# Designing a minibinder against acylphosphatase

The target is an acylphosphatase from the PVC group of bacteria.

Target sequence: MPLVRRRYFFSGHVQGVGFRATCRHLAGGYQVLGHVRNLSDGRVELLAEGSSAEIDRLIEAIKSEMGHYIRETTVHDEPCGEPALTSFAIRL

Starting minibinder: GLSLLSPAERRRFRRLLRRGRRGVRRRVARGGSPRRFEIFVDVFLDRYAPPGFIDSPAASEAFYARFLAALARRFDRAMPRRLRRRRRRRRRRR

Structure prediction before any mutation:
Amino acid sequence: MPLVRRRYFFSGHVQGVGFRATCRHLAGGYQVLGHVRNLSDGRVELLAEGSSAEIDRLIEAIKSEMGHYIRETTVHDEPCGEPALTSFAIRL
Amino acid sequence: GLSLLSPAERRRFRRLLRRGRRGVRRRVARGGSPRRFEIFVDVFLDRYAPPGFIDSPAASEAFYARFLAALARRFDRAMPRRLRRRRRRRRRRR
């Protein structure tokens, strides 16, 4: 299956509630690389690289567990492979 | 490791680690789990390590990973020994 790279932005009460830790925990159950970090504007940014099916499953799991904190989700496609990713990590 | 951090970032790491270690002690007294511990660390760093705290992506990932690992060692050492000991029930089963 072809790899895709997507950048998600979550808004709402998404900081200060363990959102990043939850994302990293759930990502371990899927074949997805990337990172999650808080933005200064109050949003959470999640970069995901993997098959579209694996990314969708991760996002669904996140929304299932944390959806009550999320007001809005936006997503953007990006070219794969640059910079190369080796894990799913939290960034400060 | 910490080699990716500047001297100023290393000082911040040590300062925050001292503060977080006090929080770990309280967490164990209330009965914690690995998942709740990870959430505690994330919430702690959300408060004390805001966006832009670490300039480089690699250093930022290293800070988080090393901080979590350092506190996890404190969490394990603070756990009551009875919670980590094997039960005598295995001797009766054969």

All structures and binding outcomes here are computed predictions, untested by experiment.

## The acidic side chains of helices 2 and 3

The first trial, E38D/A49T/E61Q, is predicted to leave binding about the same. On the binder's helix 3, Gln61 still lies against target Ala89 and Arg91, but lacks the charge for Glu61's salt bridge to Arg91. Binder Thr49 only grazes target Leu92, where alanine packed, and position 38 stays peripheral. Only improvements are carried forward, so the starting sequence remains the working design.

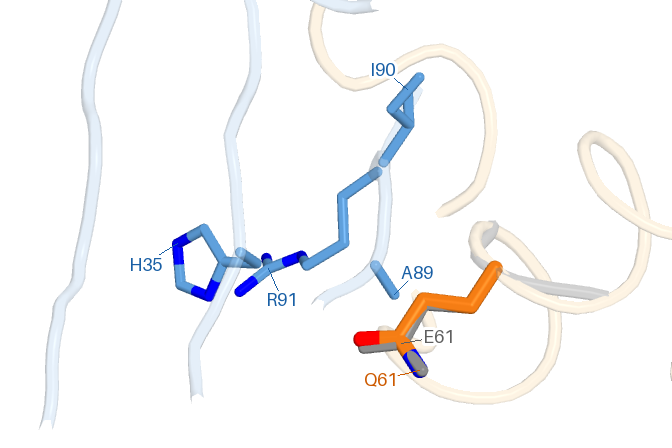
E61Q beside target Ala89, Ile90 and Arg91, with the old side chain gray, the new one orange and target residues blue. Each close-up shows one of several predicted models, with close polar atoms joined by dashes; a bond that most other predictions lack is treated as absent in the text.

With R35Q/D42A/D46W, the modelled complex appears far less stable, and the binder has no reliable placement. In the working design, Arg35 and Asp42 form salt bridges with target Glu65 and Arg20, while Asp46 hydrogen-bonds to target Asn38 and the Gly16 backbone. Removing so much polar pairing probably explains the loss, though no single mutation can be blamed.

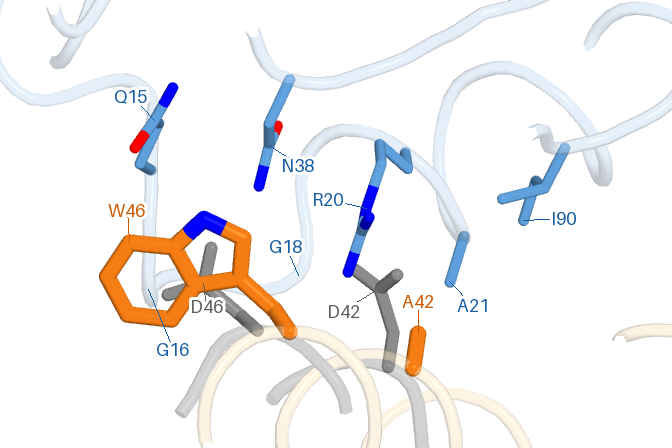
D46W and D42A laid onto the earlier pose, near target Gly16, Arg20, Ala21 and Asn38.

I read E61D as a predicted loss for binding. Binder Asp61 keeps the salt bridge to target Arg91 but, being one carbon shorter, no longer rests against Ala89 and Arg91. Glutamine kept that packing in the first trial, which suggests that reach matters more than charge here.

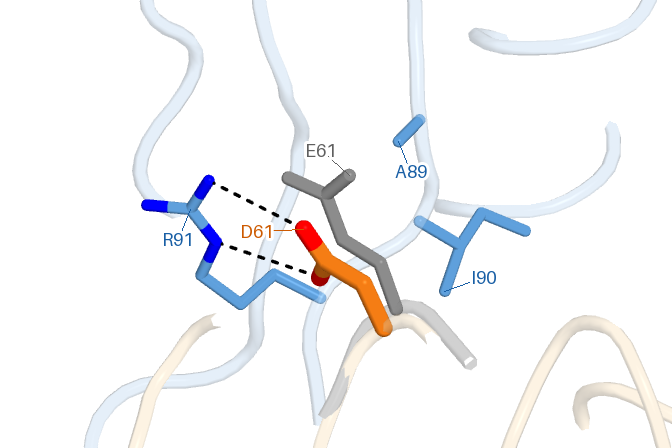
E61D next to target Ala89, Ile90 and Arg91.

## Around target Val17, Arg20 and His25

Against the working design, R11E/I39F/Y48N is predicted to make a poorer binder. Binder Phe39 settles against target Val17 and Gly18, where isoleucine only brushed Gly18 and Ala21, and positions 11 and 48 have no lasting target contact before or after. Elsewhere, binder Phe53 gains contact with target Leu92 as Ala49 loses it, and Arg35 drops its hydrogen bond to target Thr22. These mixed changes don't single out a cause.

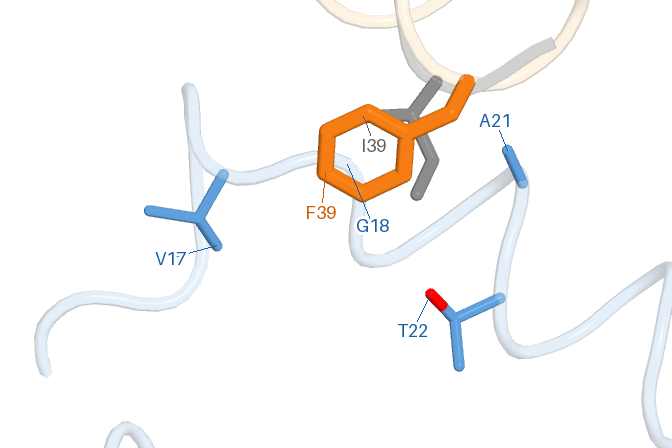
I39F near target Val17, Gly18, Ala21 and Thr22.

Carrying R35L, the computed complex appears less stable. Binder Leu35 still leans on target His25, but cannot reproduce arginine's hydrogen bond to Thr22 or its salt bridge to Glu65. Binder Ala49 also leaves target Leu92. The likely cost is giving up polar contacts with nothing in return.

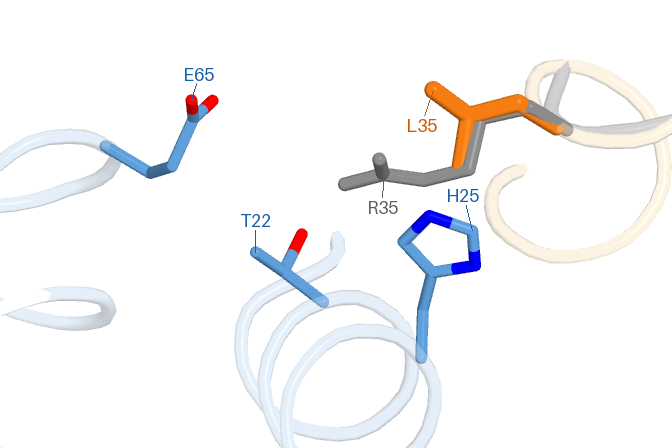
R35L with target Thr22, His25 and Glu65.

As I see it, V43F/P57Q/Y64H is a large loss for predicted binding. Binder Phe43 spreads from target Val17 onto Gly16 and Gly18, and Gln57 adds a hydrogen bond to target Arg91. However, His64 holds only target Ile90, where tyrosine also covered Leu92, and binder Arg35, Asp42 and Asp46 each lose a contact. Although the binder's loop gains a hold on Leu92, the new contacts seem to come at the expense of the original fit.

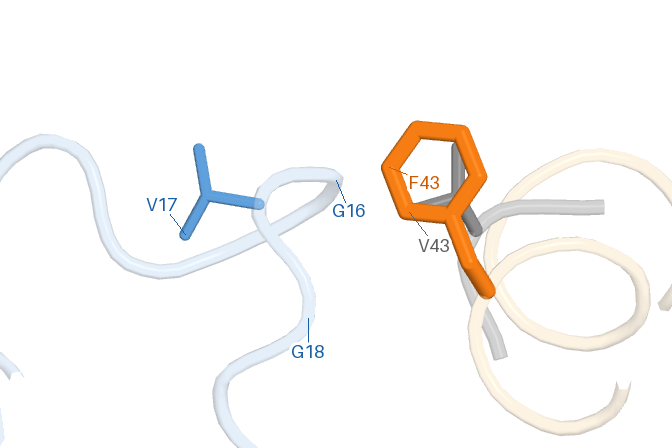
V43F beside target Gly16, Val17 and Gly18.

E38S/E61P/Y64F is predicted to leave a far poorer binder, with no dependable bound structure. Position 38 had little contact to lose, but binder Glu61 and Tyr64 together covered target Ala89 through Leu92. Proline may distort helix 3, and phenylalanine lacks tyrosine's hydroxyl, but the trial cannot separate these effects.

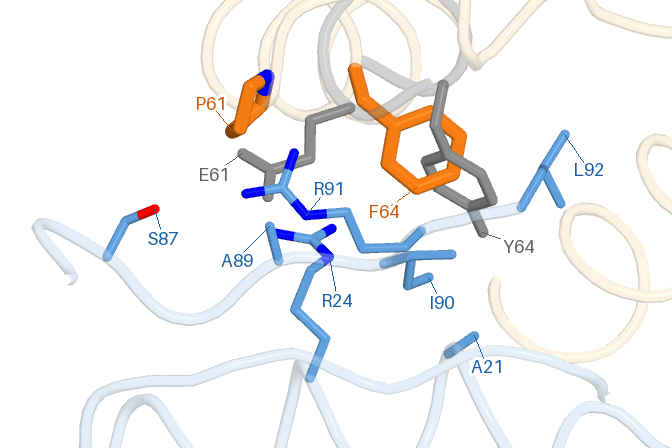
E61P and Y64F with target Arg24, Ala89, Ile90, Arg91 and Leu92.

With D42Y alone, the modelled complex appears far less stable, and its arrangement becomes uncertain. Binder Asp42 pairs with the charge of target Arg20 and hydrogen-bonds to the backbone of Ala21. A small carboxylate suits the start of a helix, where backbone NH groups are exposed, and a bulky neutral ring probably cannot take its place.

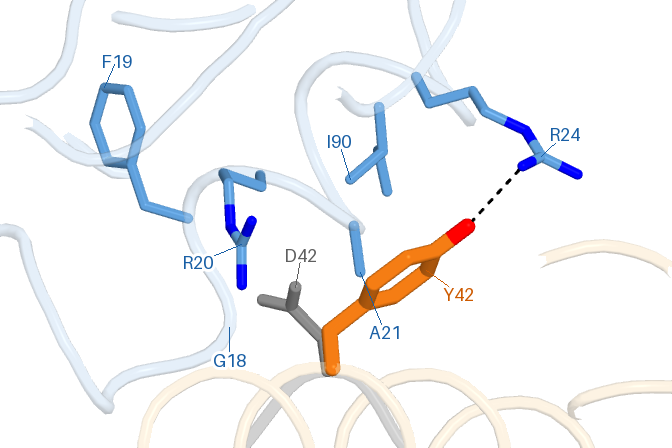
D42Y among target Gly18, Phe19, Arg20 and Ala21.

## Around target Gly18, Ala21 and Arg24

I count S6T/E38P/L68Q as a predicted gain for binding. Binder Gln68 hydrogen-bonds to target Arg24, which leucine hardly reached, while Pro38 skims target Ala21 and position 6 remains without a steady partner. Binder Asp42 adds packing against target Gly18, and Arg35 loses its contacts with target Thr22, His25 and Glu65, so these are apparently dispensable in this setting. The credit cannot be divided here, and all three mutations enter the working design.

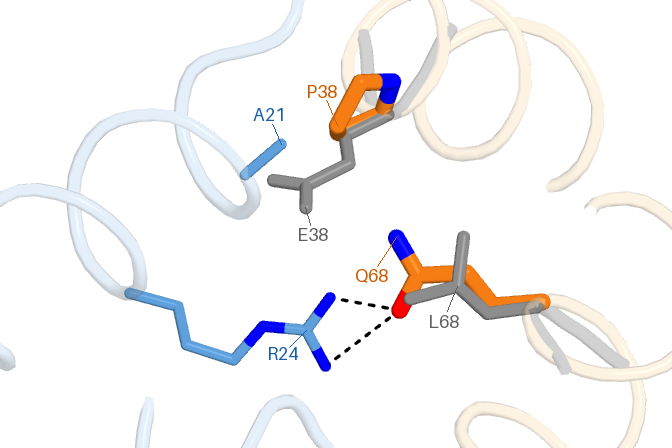
E38P and L68Q near target Ala21 and Arg24.

Against this new working design, I39V is predicted to leave binding essentially unchanged. Binder Ile39 now rests on target Gly18, whereas the smaller valine only brushes Val17, Gly18 and Ala21. That bit of packing seems to count for little, and Ile39 stays.

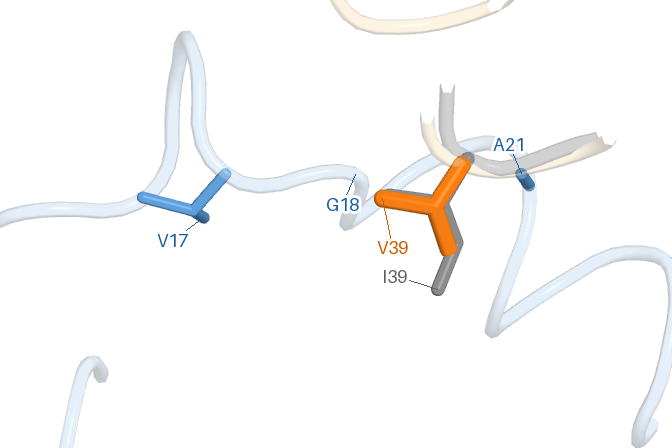
I39V beside target Val17, Gly18 and Ala21.

Carrying I39L/V43I/F63Y, the computed complex appears far less stable, with no trustworthy placement of the binder. The original side chains sit against target Gly18, Val17 and Leu92, respectively. Each mutation looks conservative, but shifted branching, an extra carbon and a new hydroxyl may together be more than these close nonpolar contacts can absorb.

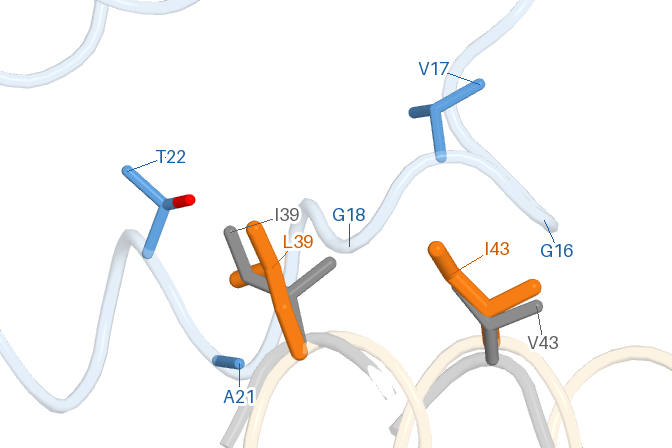
I39L and V43I near target Gly16, Val17, Gly18 and Ala21.

## Helix 3 and the target's C-terminus

To my eye, V43R/E61R/Q68M is a large predicted loss. Binder Arg43 keeps contact with target Val17 and adds a hydrogen bond to the Gly16 backbone, but Met68 gives up the bond to target Arg24. Arg61 retains only target Ala89, losing both the packing and the salt bridge with Arg91. Repulsion between those two arginines is a plausible contributor.

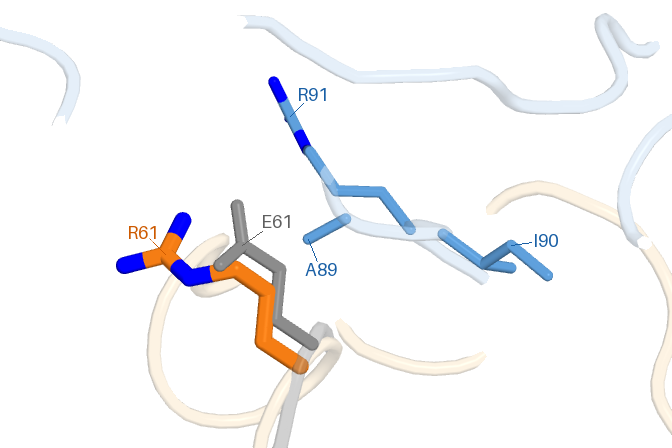
E61R with target Ala89, Ile90 and Arg91.

I39Y/F53V/E61S is expected to make a much poorer binder, and no convincing bound structure emerges. Tyrosine adds bulk where binder Ile39 meets target Gly18, valine shrinks a loop residue that grazed target Leu92, and serine lacks Glu61's reach toward target Arg91. Any of these could contribute.

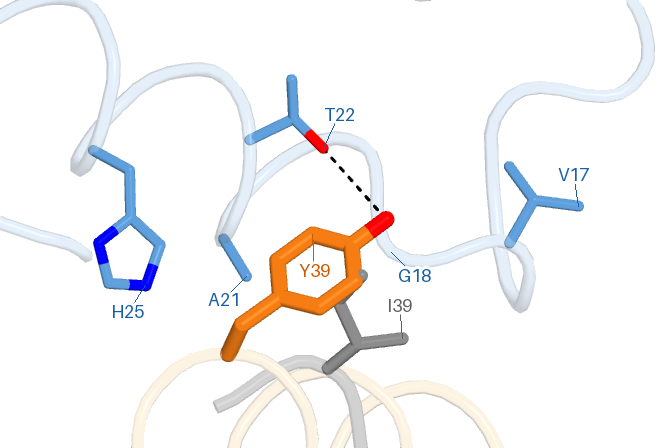
I39Y near target Val17, Gly18, Ala21, Thr22 and His25.

With F63L, the modelled complex appears far less stable. Binder Leu63 still touches target Leu92, but binder Asp42, Ala49 and Pro57 lose their packing against target Gly18, Leu92 and Arg91, respectively. Such scattered effects from one mutation suggest that the phenylalanine ring supports the shape of the whole binding face.

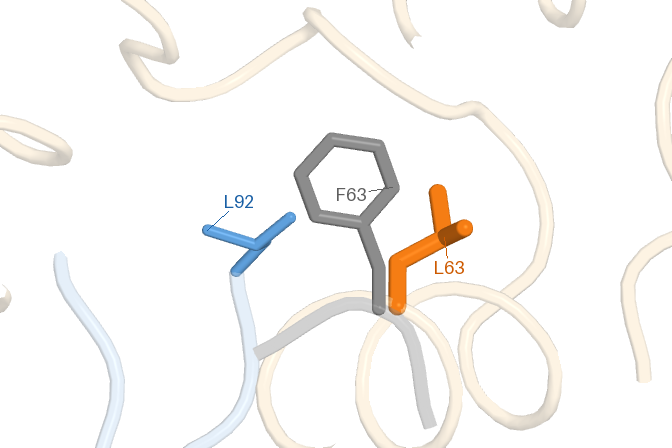
F63L beside target Leu92.

I take V43M/P57W/S60L as a large loss for predicted binding, and it leaves the binder's position unresolved. In the working design, Val43 meets target Val17, Pro57 lies against target Arg91, and Ser60 hydrogen-bonds to the backbone of target Leu92. All three replacements are larger, and leucine has no hydroxyl, so crowding and a lost hydrogen bond are reasonable suspects.

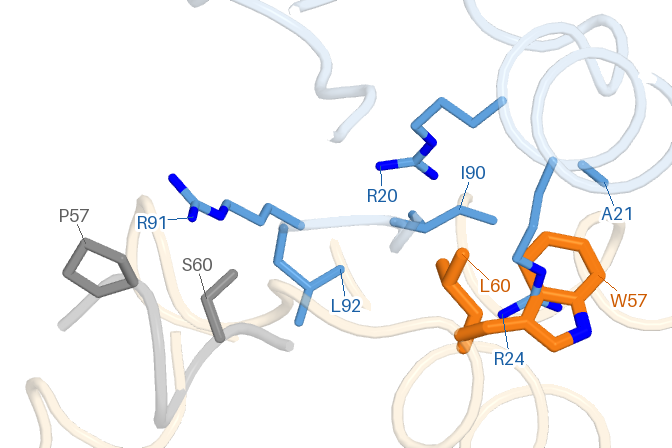
P57W and S60L laid onto the earlier pose, near target Arg20, Ile90, Arg91 and Leu92.

## The rim of the interface and beyond

Against the working design, R27Y is predicted to give a better binder. Position 27 lies on the binder's helix 1, and neither arginine nor tyrosine makes steady contact with the target, so the contacts don't explain the gain. Removing a charge from this arginine-rich helix might steady the fold, but that is conjecture. Tyr27 joins the working design.

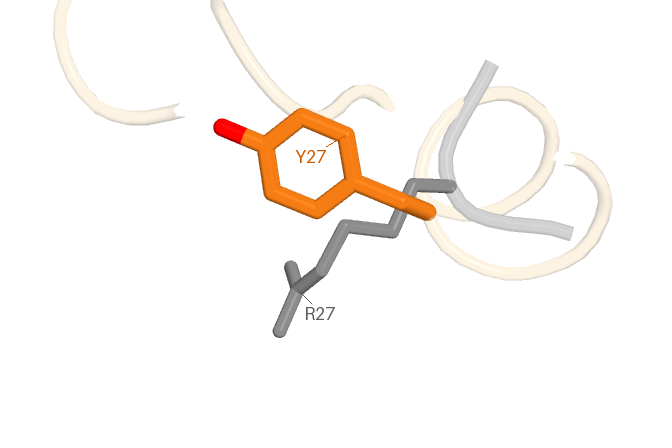
R27Y on the binder, with no target residue close enough to draw.

Carrying Q68L, the computed complex appears about as stable as the working design. Restoring the binder's original leucine removes the hydrogen bond to target Arg24 at no evident cost, which casts doubt on that bond as the source of the gain from S6T/E38P/L68Q. Gln68 is retained.

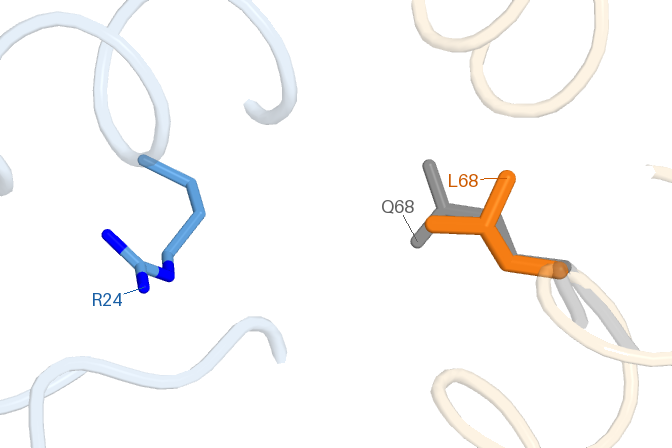
Q68L next to target Arg24.

The way I see it, R87F is a non-event for predicted binding. Position 87 sits in the binder's arginine-rich tail, with no lasting target contact in either form. Trading arginine for an aromatic ring is evidently no general recipe, and Arg87 stays.

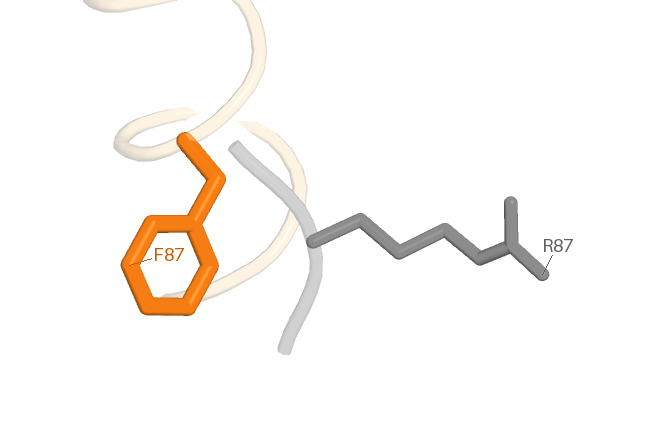
R87F with the old binder laid onto the new pose and no target residue near enough to draw.

P51A/P57M/Q68N is predicted to leave a far poorer binder. In the binder's loop, Ala51 keeps target Leu39 and Ser40 but loses proline's contact with Asn38. Met57 still lies against target Arg91, while the shorter Asn68 loses the bond to target Arg24. Since Q68L shed that bond harmlessly, suspicion falls on replacing the two prolines, whose rings may brace the loop and the start of helix 3, though neither is tested alone.

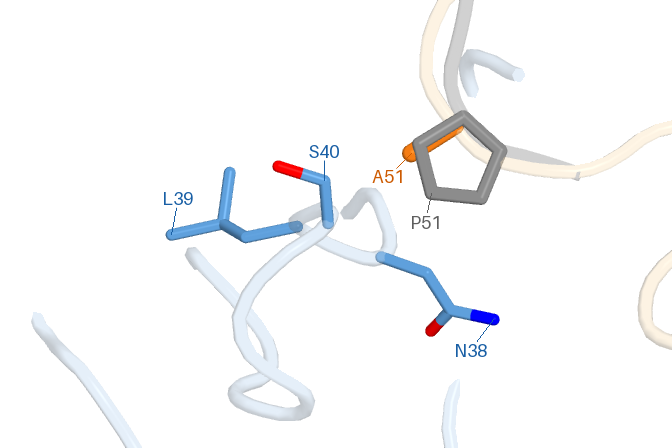
P51A beside target Asn38, Leu39 and Ser40.

## The whole interface

The best design carries S6T/R27Y/E38P/L68Q. It is predicted to bind better than the starting design, and its interface is modelled with confidence.

Final sequence: GLSLLTPAERRRFRRLLRRGRRGVRRYVARGGSPRRFPIFVDVFLDRYAPPGFIDSPAASEAFYARFQAALARRFDRAMPRRLRRRRRRRRRRR

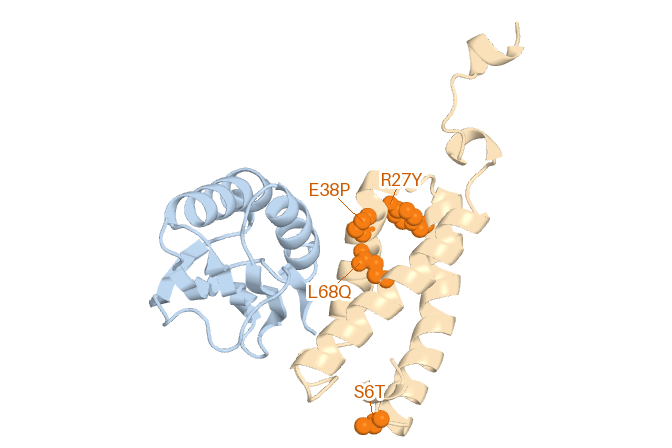
The final complex, with the target pale blue, the binder pale orange and side chains that differ from the start as orange spheres.

The predictions favor a binder that holds two patches of this target. At the first, helix 2 supplies small acidic side chains: Asp42 for target Arg20 and the backbone around Ala21, and Asp46 for target Gly16 and Asn38. Between them, a compact Val43 meets target Val17. Of these three, only Asp42 is tested alone, but every combination that enlarges Val43 fares far worse.

The second patch runs from target Ala89 to Leu92. Here the predictions favor phenylalanine at binder position 63, joined around Leu92 by Leu45, Ala49 and Tyr64, with a small Ser60 bonding to the target backbone. Position 61 seems to need the length of glutamate or glutamine to lie along target Ala89 and Arg91. Binder Pro51, against target Asn38 through Ser40, and Pro57, against Arg91, look worth keeping.

There is more freedom at binder position 39, which accepts isoleucine or valine, and at 68, which accepts glutamine or leucine. Away from the interface, tyrosine is favored over arginine at 27. The predictions argue against a bulky neutral residue at 42, a shortened side chain at 61 and leucine at 63. Less directly, they also discourage a positive charge facing target Arg91 and extra bulk where small residues already fit.